# A Minibinder for RteC, Read Through Its Interface

Let's begin with a lysine. It sits on a helix of RteC, a bacterial protein, and like any lysine it has a long greasy stem ending in a positive charge. A binder can lie against the stem, answer the charge, or do both. Our question is which binder side chains suit the surface around it.

The target, RteC (possibly one domain of it): MSDWDLTEKRIYKLLRHPYQLDKSVVEDMASAYLEFVEELFDYLNRIGDNKIRIRQLNMSYIDFGTLKALEESCPTENSKLKLVFLDKLLSLINMEQELIYRQMEYPKFFINIESEWKSPFYLNNEVIKLVDMMELVCGIFYISDGVIRIDHKEIFLSDVARIFEKMFNINFGDIYKKESAVIKRKPMKITEFLDRLKAAIIQKSKEEGYYHS

The starting minibinder, 73 residues: SKELLEALAKLLFGPPMGPGGRKLAAEVAVELTEKEVEKVKDPKEREKIIEDADDIIKIFMKTNGIDYKFKRN

That lysine is K88 of the target. In the starting design, P15 in a binder loop packs against it and hydrogen-bonds to it through its backbone, and M17 packs there too. The site around K88 is almost all helix. Some of it is greasy, with V26, L81, V84 and M95. Much of it is charged, with K23 and K80 positive and D22, E27 and D87 negative.

The binder meets this surface with helix 1, the loop that follows it, and helix 2. Its third helix has no steady contact with the target. Nothing here has been tested at the bench: the structures and the effects on binding are all computed, and whether any of these designs really binds is unknown. Each round changes the best design so far, which I call the template, and changes are kept only when predicted binding improves.

1. We change two residues, F13G and I59D. F13 is in the loop and I59 is on helix 3, and neither has steady contact with the target. Under F13G and I59D, predicted affinity for the target goes up, by a large margin. G13 now hydrogen-bonds to K88 through its backbone, while D59 still touches nothing on the target. Elsewhere, E3 forms a salt bridge with K23, and the backbone of P16 bonds to S91. A small residue may suit the loop beside K88 better than a bulky phenylalanine, but the two changes came together. Both enter the template.

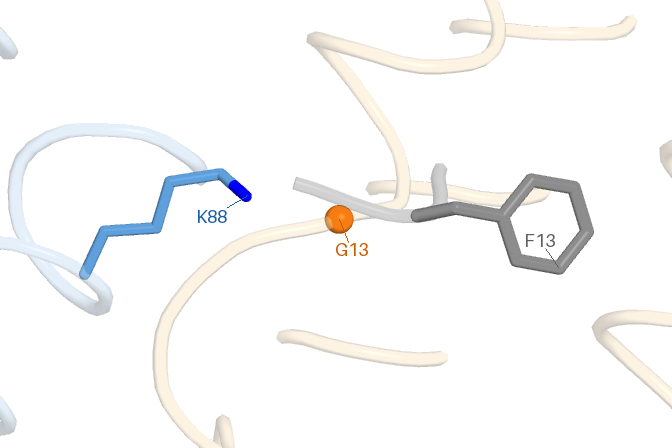
Close-up of F13G beside target residue K88, with the old side chain in gray, the new one in orange and the target in blue. These views use one predicted model apiece and draw its polar contacts as dashes; the text goes by what most predictions agree on, which may be fewer bonds.

2. Next come L12E and L32Q. L12, on helix 1, just grazes K88. L32, on helix 2, packs against the target's L21, D22 and K23. Binding with L12E and L32Q worsens sharply in the prediction. The model finds no reliable placement for this variant, so its new contacts can't be read. Both changes put a polar side chain where a greasy one was, which probably suits the spot beside L21 poorly. The template is unchanged.

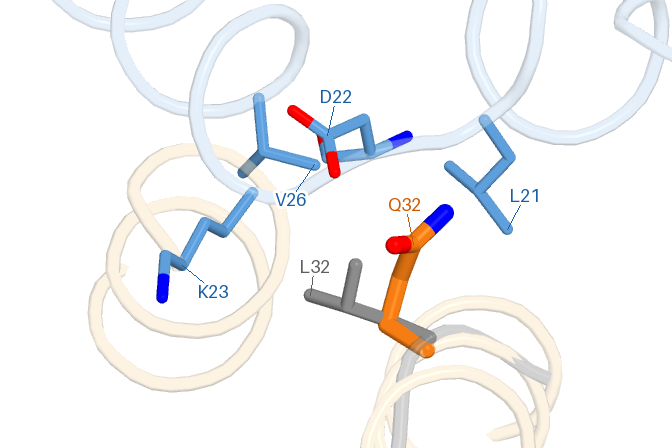
L32Q laid onto the earlier design's pose, near target residues L21, D22, K23 and V26.

3. This round pairs L32R with E36W. L32 has the contacts we just saw. E36, also on helix 2, packs on K23 and forms a salt bridge with it, though it sits near D22, which has the same charge. Variant L32R/E36W behaves as a compromised binder in the prediction, far below the template. Again there is no pose to trust. The likely trouble is charge around K23: R32 would add a positive one, and W36 gives up a negative one. We can't say which matters more, and neither is kept.

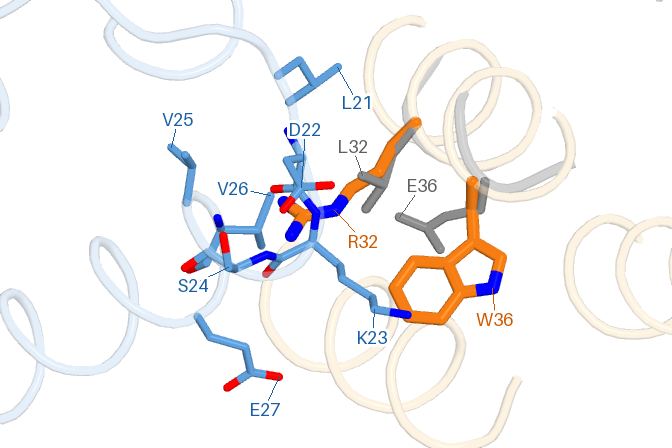
L32R and E36W laid onto the earlier design's pose, near target residues L21, D22, K23, S24, V25, V26 and E27.

4. Now L4F and L32A. L4, on helix 1, only brushes K23, while L32 still covers L21, D22 and K23. With L4F and L32A in the binder, it is likely a much poorer binder than the template. The predicted pose is too uncertain to interpret. Alanine is greasy but much smaller than leucine, so it probably covers less of L21. What F4 contributes is unknown. The template stays.

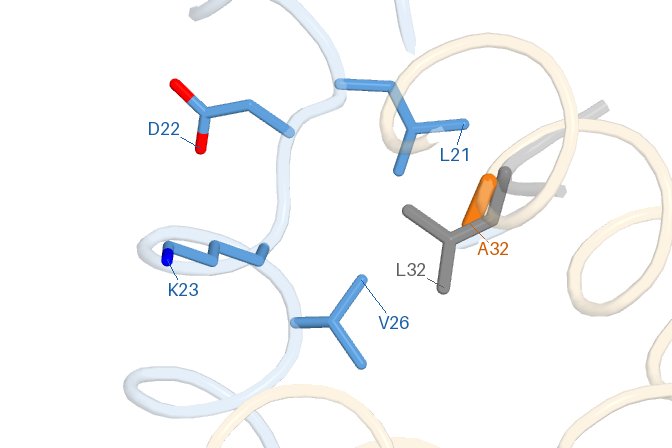
Close-up of L32A near target residues L21, D22, K23 and V26.

5. The changes are G14Y and G20K. G14, in the loop, touches K88 only lightly, and G20, at the start of helix 2, has no steady contact. Under G14Y and G20K, predicted affinity for the target goes up, a plain gain. Y14 hydrogen-bonds to K88 through its backbone, and K20 still reaches nothing on the target. P16 now packs on D87 and K88, and M17's backbone bonds to S91. Against that, E3 loses its salt bridge with K23, and P15 its packing on Y33. With contacts both won and lost, the reason for the gain isn't clear. Both changes are kept.

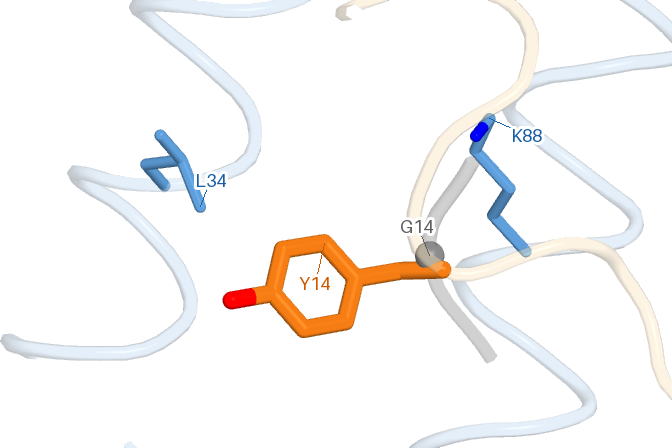
Close-up of G14Y near target residues L34 and K88.

6. Here we have L11M, P16G and E31D. L11, on helix 1, bonds to K88 through its backbone. P16, in the loop, packs on D87 and K88. E31, on helix 2, forms a salt bridge with K80. Binding with these three changes worsens in the prediction, and by a lot. M11 packs on V26 and F85 but no longer bonds to K88. G16 bonds to S91 through its backbone but loses proline's packing, and D31 keeps the salt bridge. Losing the proline's bulk may hurt, though three changes are tangled together. None is carried forward.

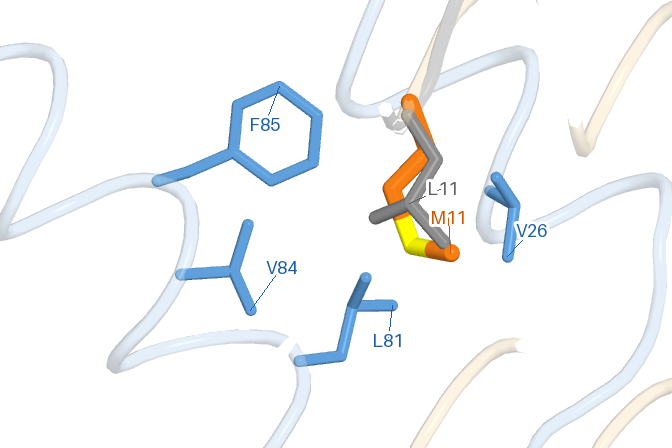
Close-up of L11M near target residues V26, L81, V84 and F85.

7. Three more: E3D, E6R and P15G. E3 packs on K23, E6 sits near the target's E27, which has the same charge, and P15 now barely meets K88. Variant E3D/E6R/P15G behaves as an improved binder in the prediction, by a plain margin. D3 still packs on K23. R6 packs on E27 and forms a salt bridge with it. G15 makes only light contact with Y33 and K88, while Y14 gains packing on A30 and L34. Trading repulsion for attraction at E27 probably helps, but no single change can claim the gain. All three join the template.

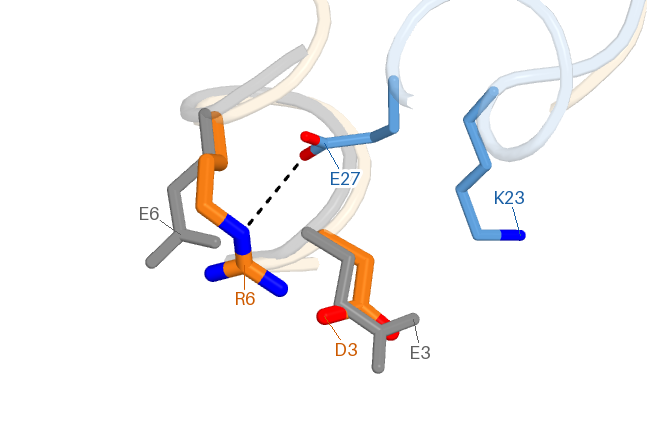
Close-up of E3D and E6R near target residues K23 and E27.

8. This round makes four changes: K10E, L24Q, A25T and E31D. K10, on helix 1, packs on A30 and E27 and forms a salt bridge with E27. On helix 2, L24 packs on K80, L83 and V84, A25 on V84, and E31 on L21. With all four in the binder, it is likely a much poorer binder than the template. E10 now faces the target's E27, negative against negative, which is a likely cost. Q24 keeps only L83, T25 still packs on V84, and D31 pairs with K80. The binder's own E27 loses its salt bridge with K80. The template stands.

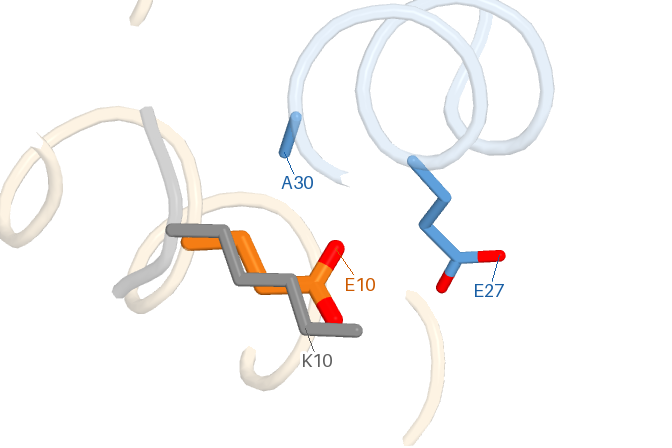
Close-up of K10E near target residues E27 and A30.

9. Now Y14G and G21K. Y14 packs on A30 and L34, and its backbone bonds to K88. G21, early in helix 2, lightly touches V84 and D87. Under Y14G and G21K, predicted affinity for the target goes down, by a large margin. G14 only skims Y33 and K88. K21 packs on D87 but sits close to the target's K68, which is also positive. G13 recovers its backbone bond to K88, while R6 no longer packs on E27. Repulsion between K21 and K68 may be part of the cost, but the two changes aren't separated. Neither is kept.

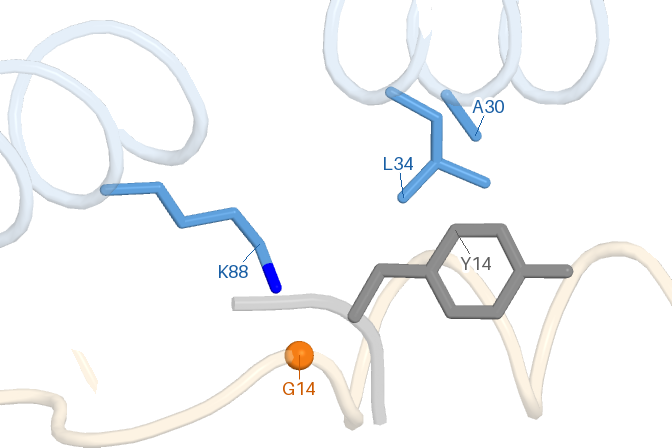
Close-up of Y14G near target residues A30, L34 and K88.

10. We try K10D with G21N. K10 has its packing on A30 and E27 and its salt bridge with E27, and G21 has its light touch on V84 and D87. Binding with K10D and G21N worsens greatly in the prediction. D10 still packs on A30 but puts a negative charge near E27, the likely problem. N21 packs on D87 and hydrogen-bonds to it, which doesn't rescue the pair. The template is unchanged.

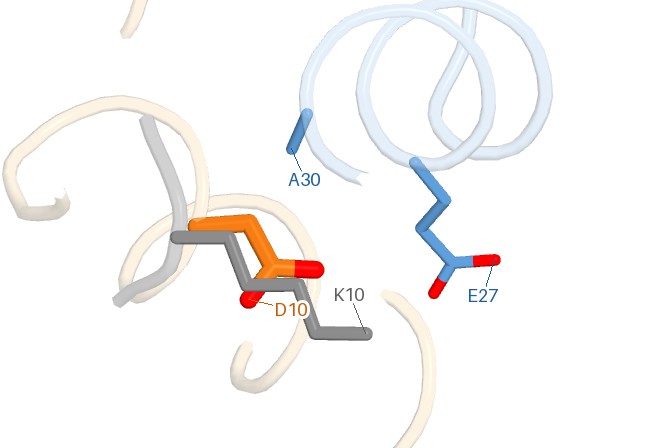
Close-up of K10D near target residues E27 and A30.

11. Four changes again: D3E, A7D, L24F and L32F. D3 packs on K23, and A7 on K23 and V26. L24 covers K80, L83 and V84, and L32 covers L21, D22 and K23. Variant D3E/A7D/L24F/L32F behaves as a compromised binder in the prediction, by a wide margin. No dependable pose comes with it. Phenylalanine is greasy like leucine but bulkier, so it may fit badly at 24 or 32, though the round can't say where the harm lies. All four are dropped.

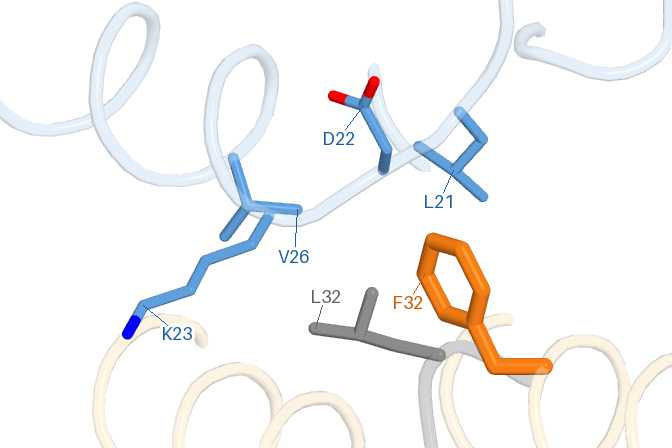
Close-up of L32F near target residues L21, D22, K23 and V26.

12. Next, A7R, Y14F, L24N and E31M. A7 lies against K23 and V26. Y14 packs on A30 and L34 and bonds to K88 through its backbone. L24 packs on K80, L83 and V84, and E31 on L21. With these four in the binder, it is likely a much poorer binder than the template. The model can't place it with confidence. R7 would bring a positive charge to a spot beside K23, which is a plausible cost among several. The template stays.

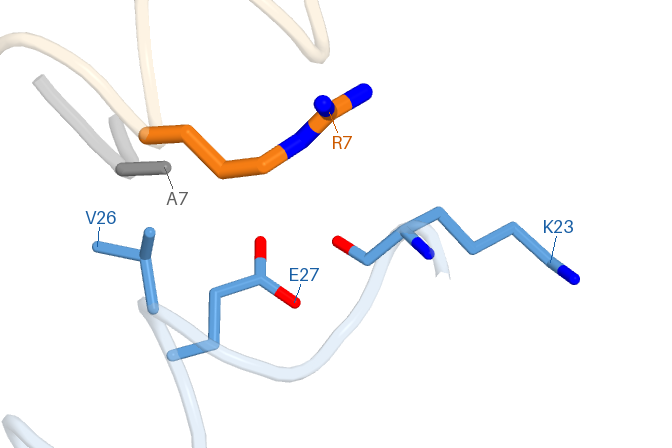
Close-up of A7R near target residues K23, V26 and E27.

13. The changes are Y14G, I56M, I66V and F70Y. Y14G restores the starting glycine, giving up the tyrosine's packing on A30 and L34. I56, on helix 3, and I66 and F70, near the chain's end, have no steady contact with the target. Under these four changes, predicted affinity for the target goes up, a plain gain. G14 lightly touches Y33, L34 and K88, and the other three still meet nothing. K10 and G13 now bond to K88 through their backbones, and L11 packs on V84, while K39 loses its salt bridge with D22. A small residue at 14 may suit this stretch, but the distant changes could matter too. All four are carried forward.

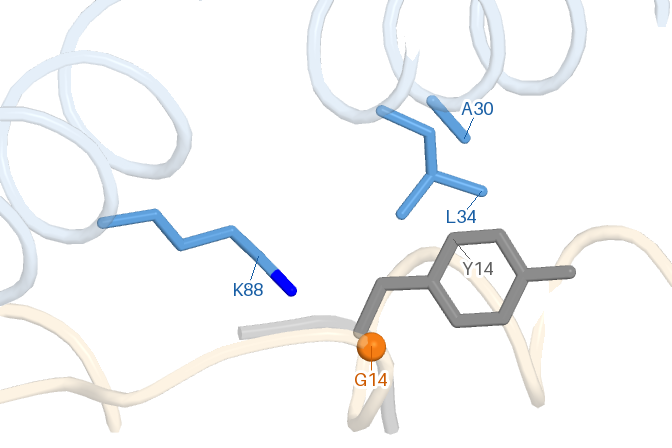
Close-up of Y14G near target residues A30, L34 and K88.

14. Now L11I and M17Y. L11 packs on V84 and bonds to K88 through its backbone, and M17, in the loop, packs on K88. Binding with L11I and M17Y worsens greatly in the prediction. I11 packs on V26 instead and loses the bond to K88. Y17 both packs on K88 and hydrogen-bonds to it. Isoleucine is as greasy as leucine but branched differently, and that shape may suit position 11 less well. Neither change is kept.

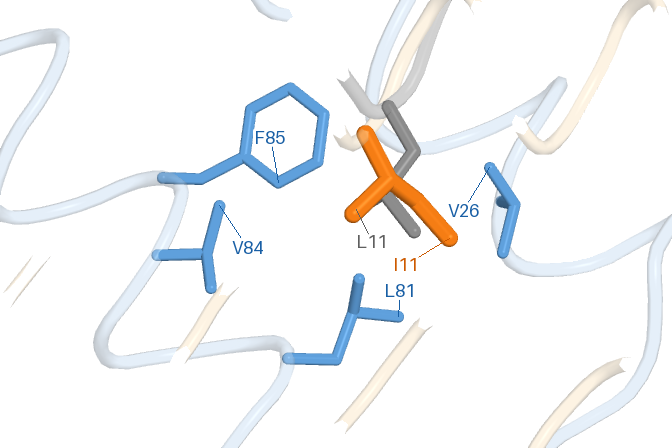
Close-up of L11I near target residues V26, L81, V84 and F85.

15. This round has G21D and L24V. G21 grazes V84 and D87, and L24 packs on K80 and L83. Variant G21D/L24V behaves as a compromised binder in the prediction, well below the template. D21 forms a salt bridge with K68 but packs against D87, which has the same charge. V24 keeps K80 and loses L83, perhaps because valine is smaller. Farther off, K10 loses its bond to K88, and P16 its packing on L92. The template stands.

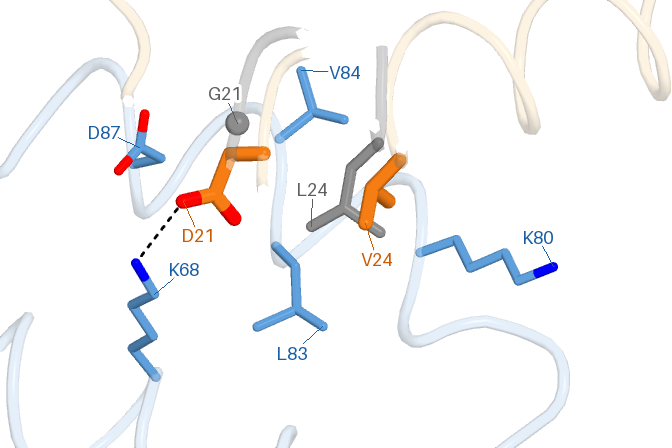
Close-up of G21D and L24V near target residues K68, K80, L83, V84 and D87.

16. Four changes: M17H, E27D, L32Q and K35Y. M17 packs on K88, the binder's E27 forms a salt bridge with K80, L32 covers L21, D22 and K23, and K35 packs on L21. With all four in the binder, it is likely a much poorer binder than the template. Its pose is too doubtful to read. A polar glutamine beside L21 is again a likely weakness, but it has three companions. None goes forward.

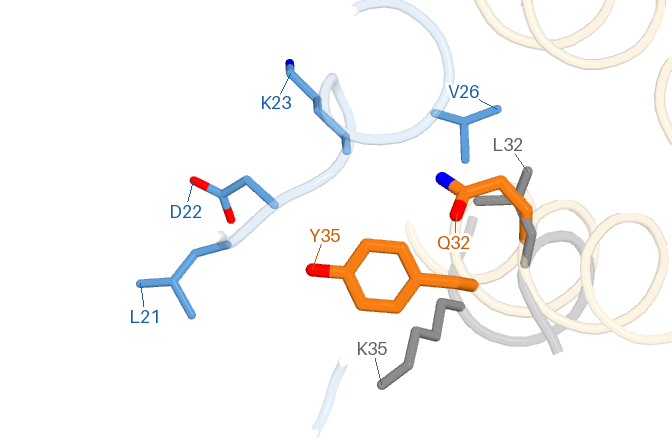
Close-up of L32Q and K35Y near target residues L21, D22, K23 and V26.

17. Back to the loop, with G13A and G14D. G13 bonds to K88 through its backbone, and G14 touches Y33, L34 and K88 only lightly. Under G13A and G14D, predicted affinity for the target goes down, a plain loss. A13 and D14 merely skim K88. The backbone bonds to K88 from 13, K10 and L11 are all gone, though L4 gains packing on K23. Even a small side chain may be unwelcome in this loop, but we can't tell at which position. The template is unchanged.

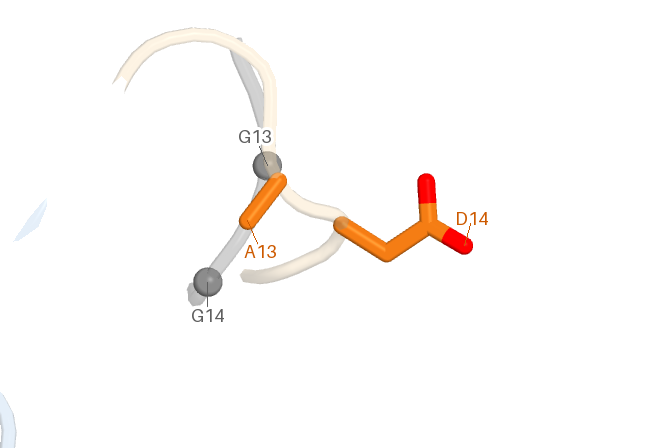
Close-up of G13A and G14D, with the old binder laid onto the new pose and no target residue near enough to be drawn.

18. Here are P16S, M17Y and G21H. P16 packs on S91, L92 and M95, M17 packs on K88, and G21 grazes V84 and D87. Binding with these three changes worsens greatly in the prediction. S16 has no steady contact. Y17 packs on S91 and M95, and H21 on V84, D87 and K88. K10 and L11 lose their backbone bonds to K88. Serine is smaller and more polar than proline, so it likely covers greasy L92 and M95 less well. None is kept.

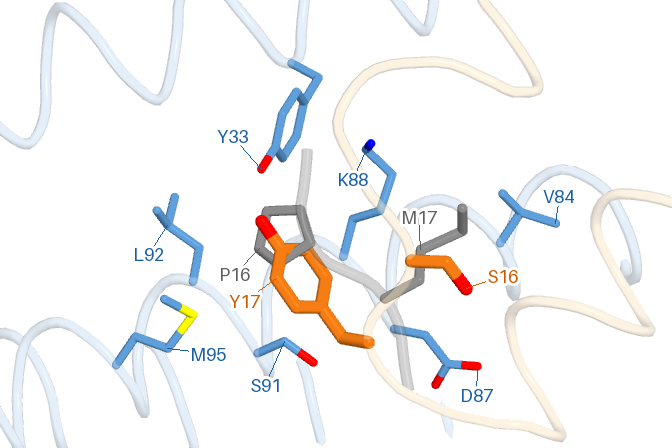
Close-up of P16S and M17Y near target residues Y33, V84, D87, K88, S91, L92 and M95.

So the best design overall is the template set in round 13, with a confidently modelled interface and predicted binding far better than the start: SKDLLRALAKLLGGGPMGPKGRKLAAEVAVELTEKEVEKVKDPKEREKIIEDADDMIKDFMKTNGVDYKYKRN

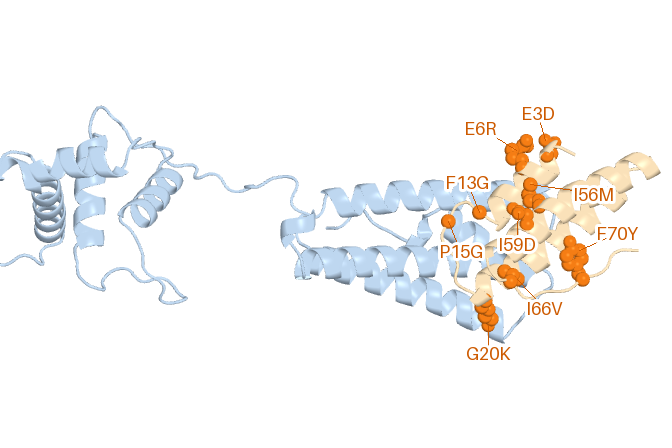
The whole final complex, with the target in pale blue, the binder in pale orange, and side chains that differ from the start shown as orange spheres.

What does this target want from a binder? The predictions favor leucine at 32, against L21, D22 and K23. Glutamine, arginine, alanine and phenylalanine all fared far worse there, though always with other changes. Leucine at 24, over K80 and L83, has a similar record, and so does leucine at 11, where methionine and isoleucine both lost.

Charge should answer charge. Keep a positive residue at 10, facing the target's E27, because both acids tried there came out far worse in mixed rounds. Arginine at 6 probably helps for the same reason. Acids at 27 and 36 pair with K80 and K23, and A7 is best left small and uncharged, though these positions were tested only in company.

In the loop, glycine at 13 looks favorable beside K88. Position 14 is less settled: tyrosine arrived with one gain and glycine with a later one. Proline at 16 and methionine at 17 are worth keeping, since no replacement helped. At 21, lysine, asparagine, aspartate and histidine all sat in losing rounds, even when they made new contacts, so glycine is the safer choice. Above all, avoid polar swaps at the greasy positions and like charges near E27 or K23.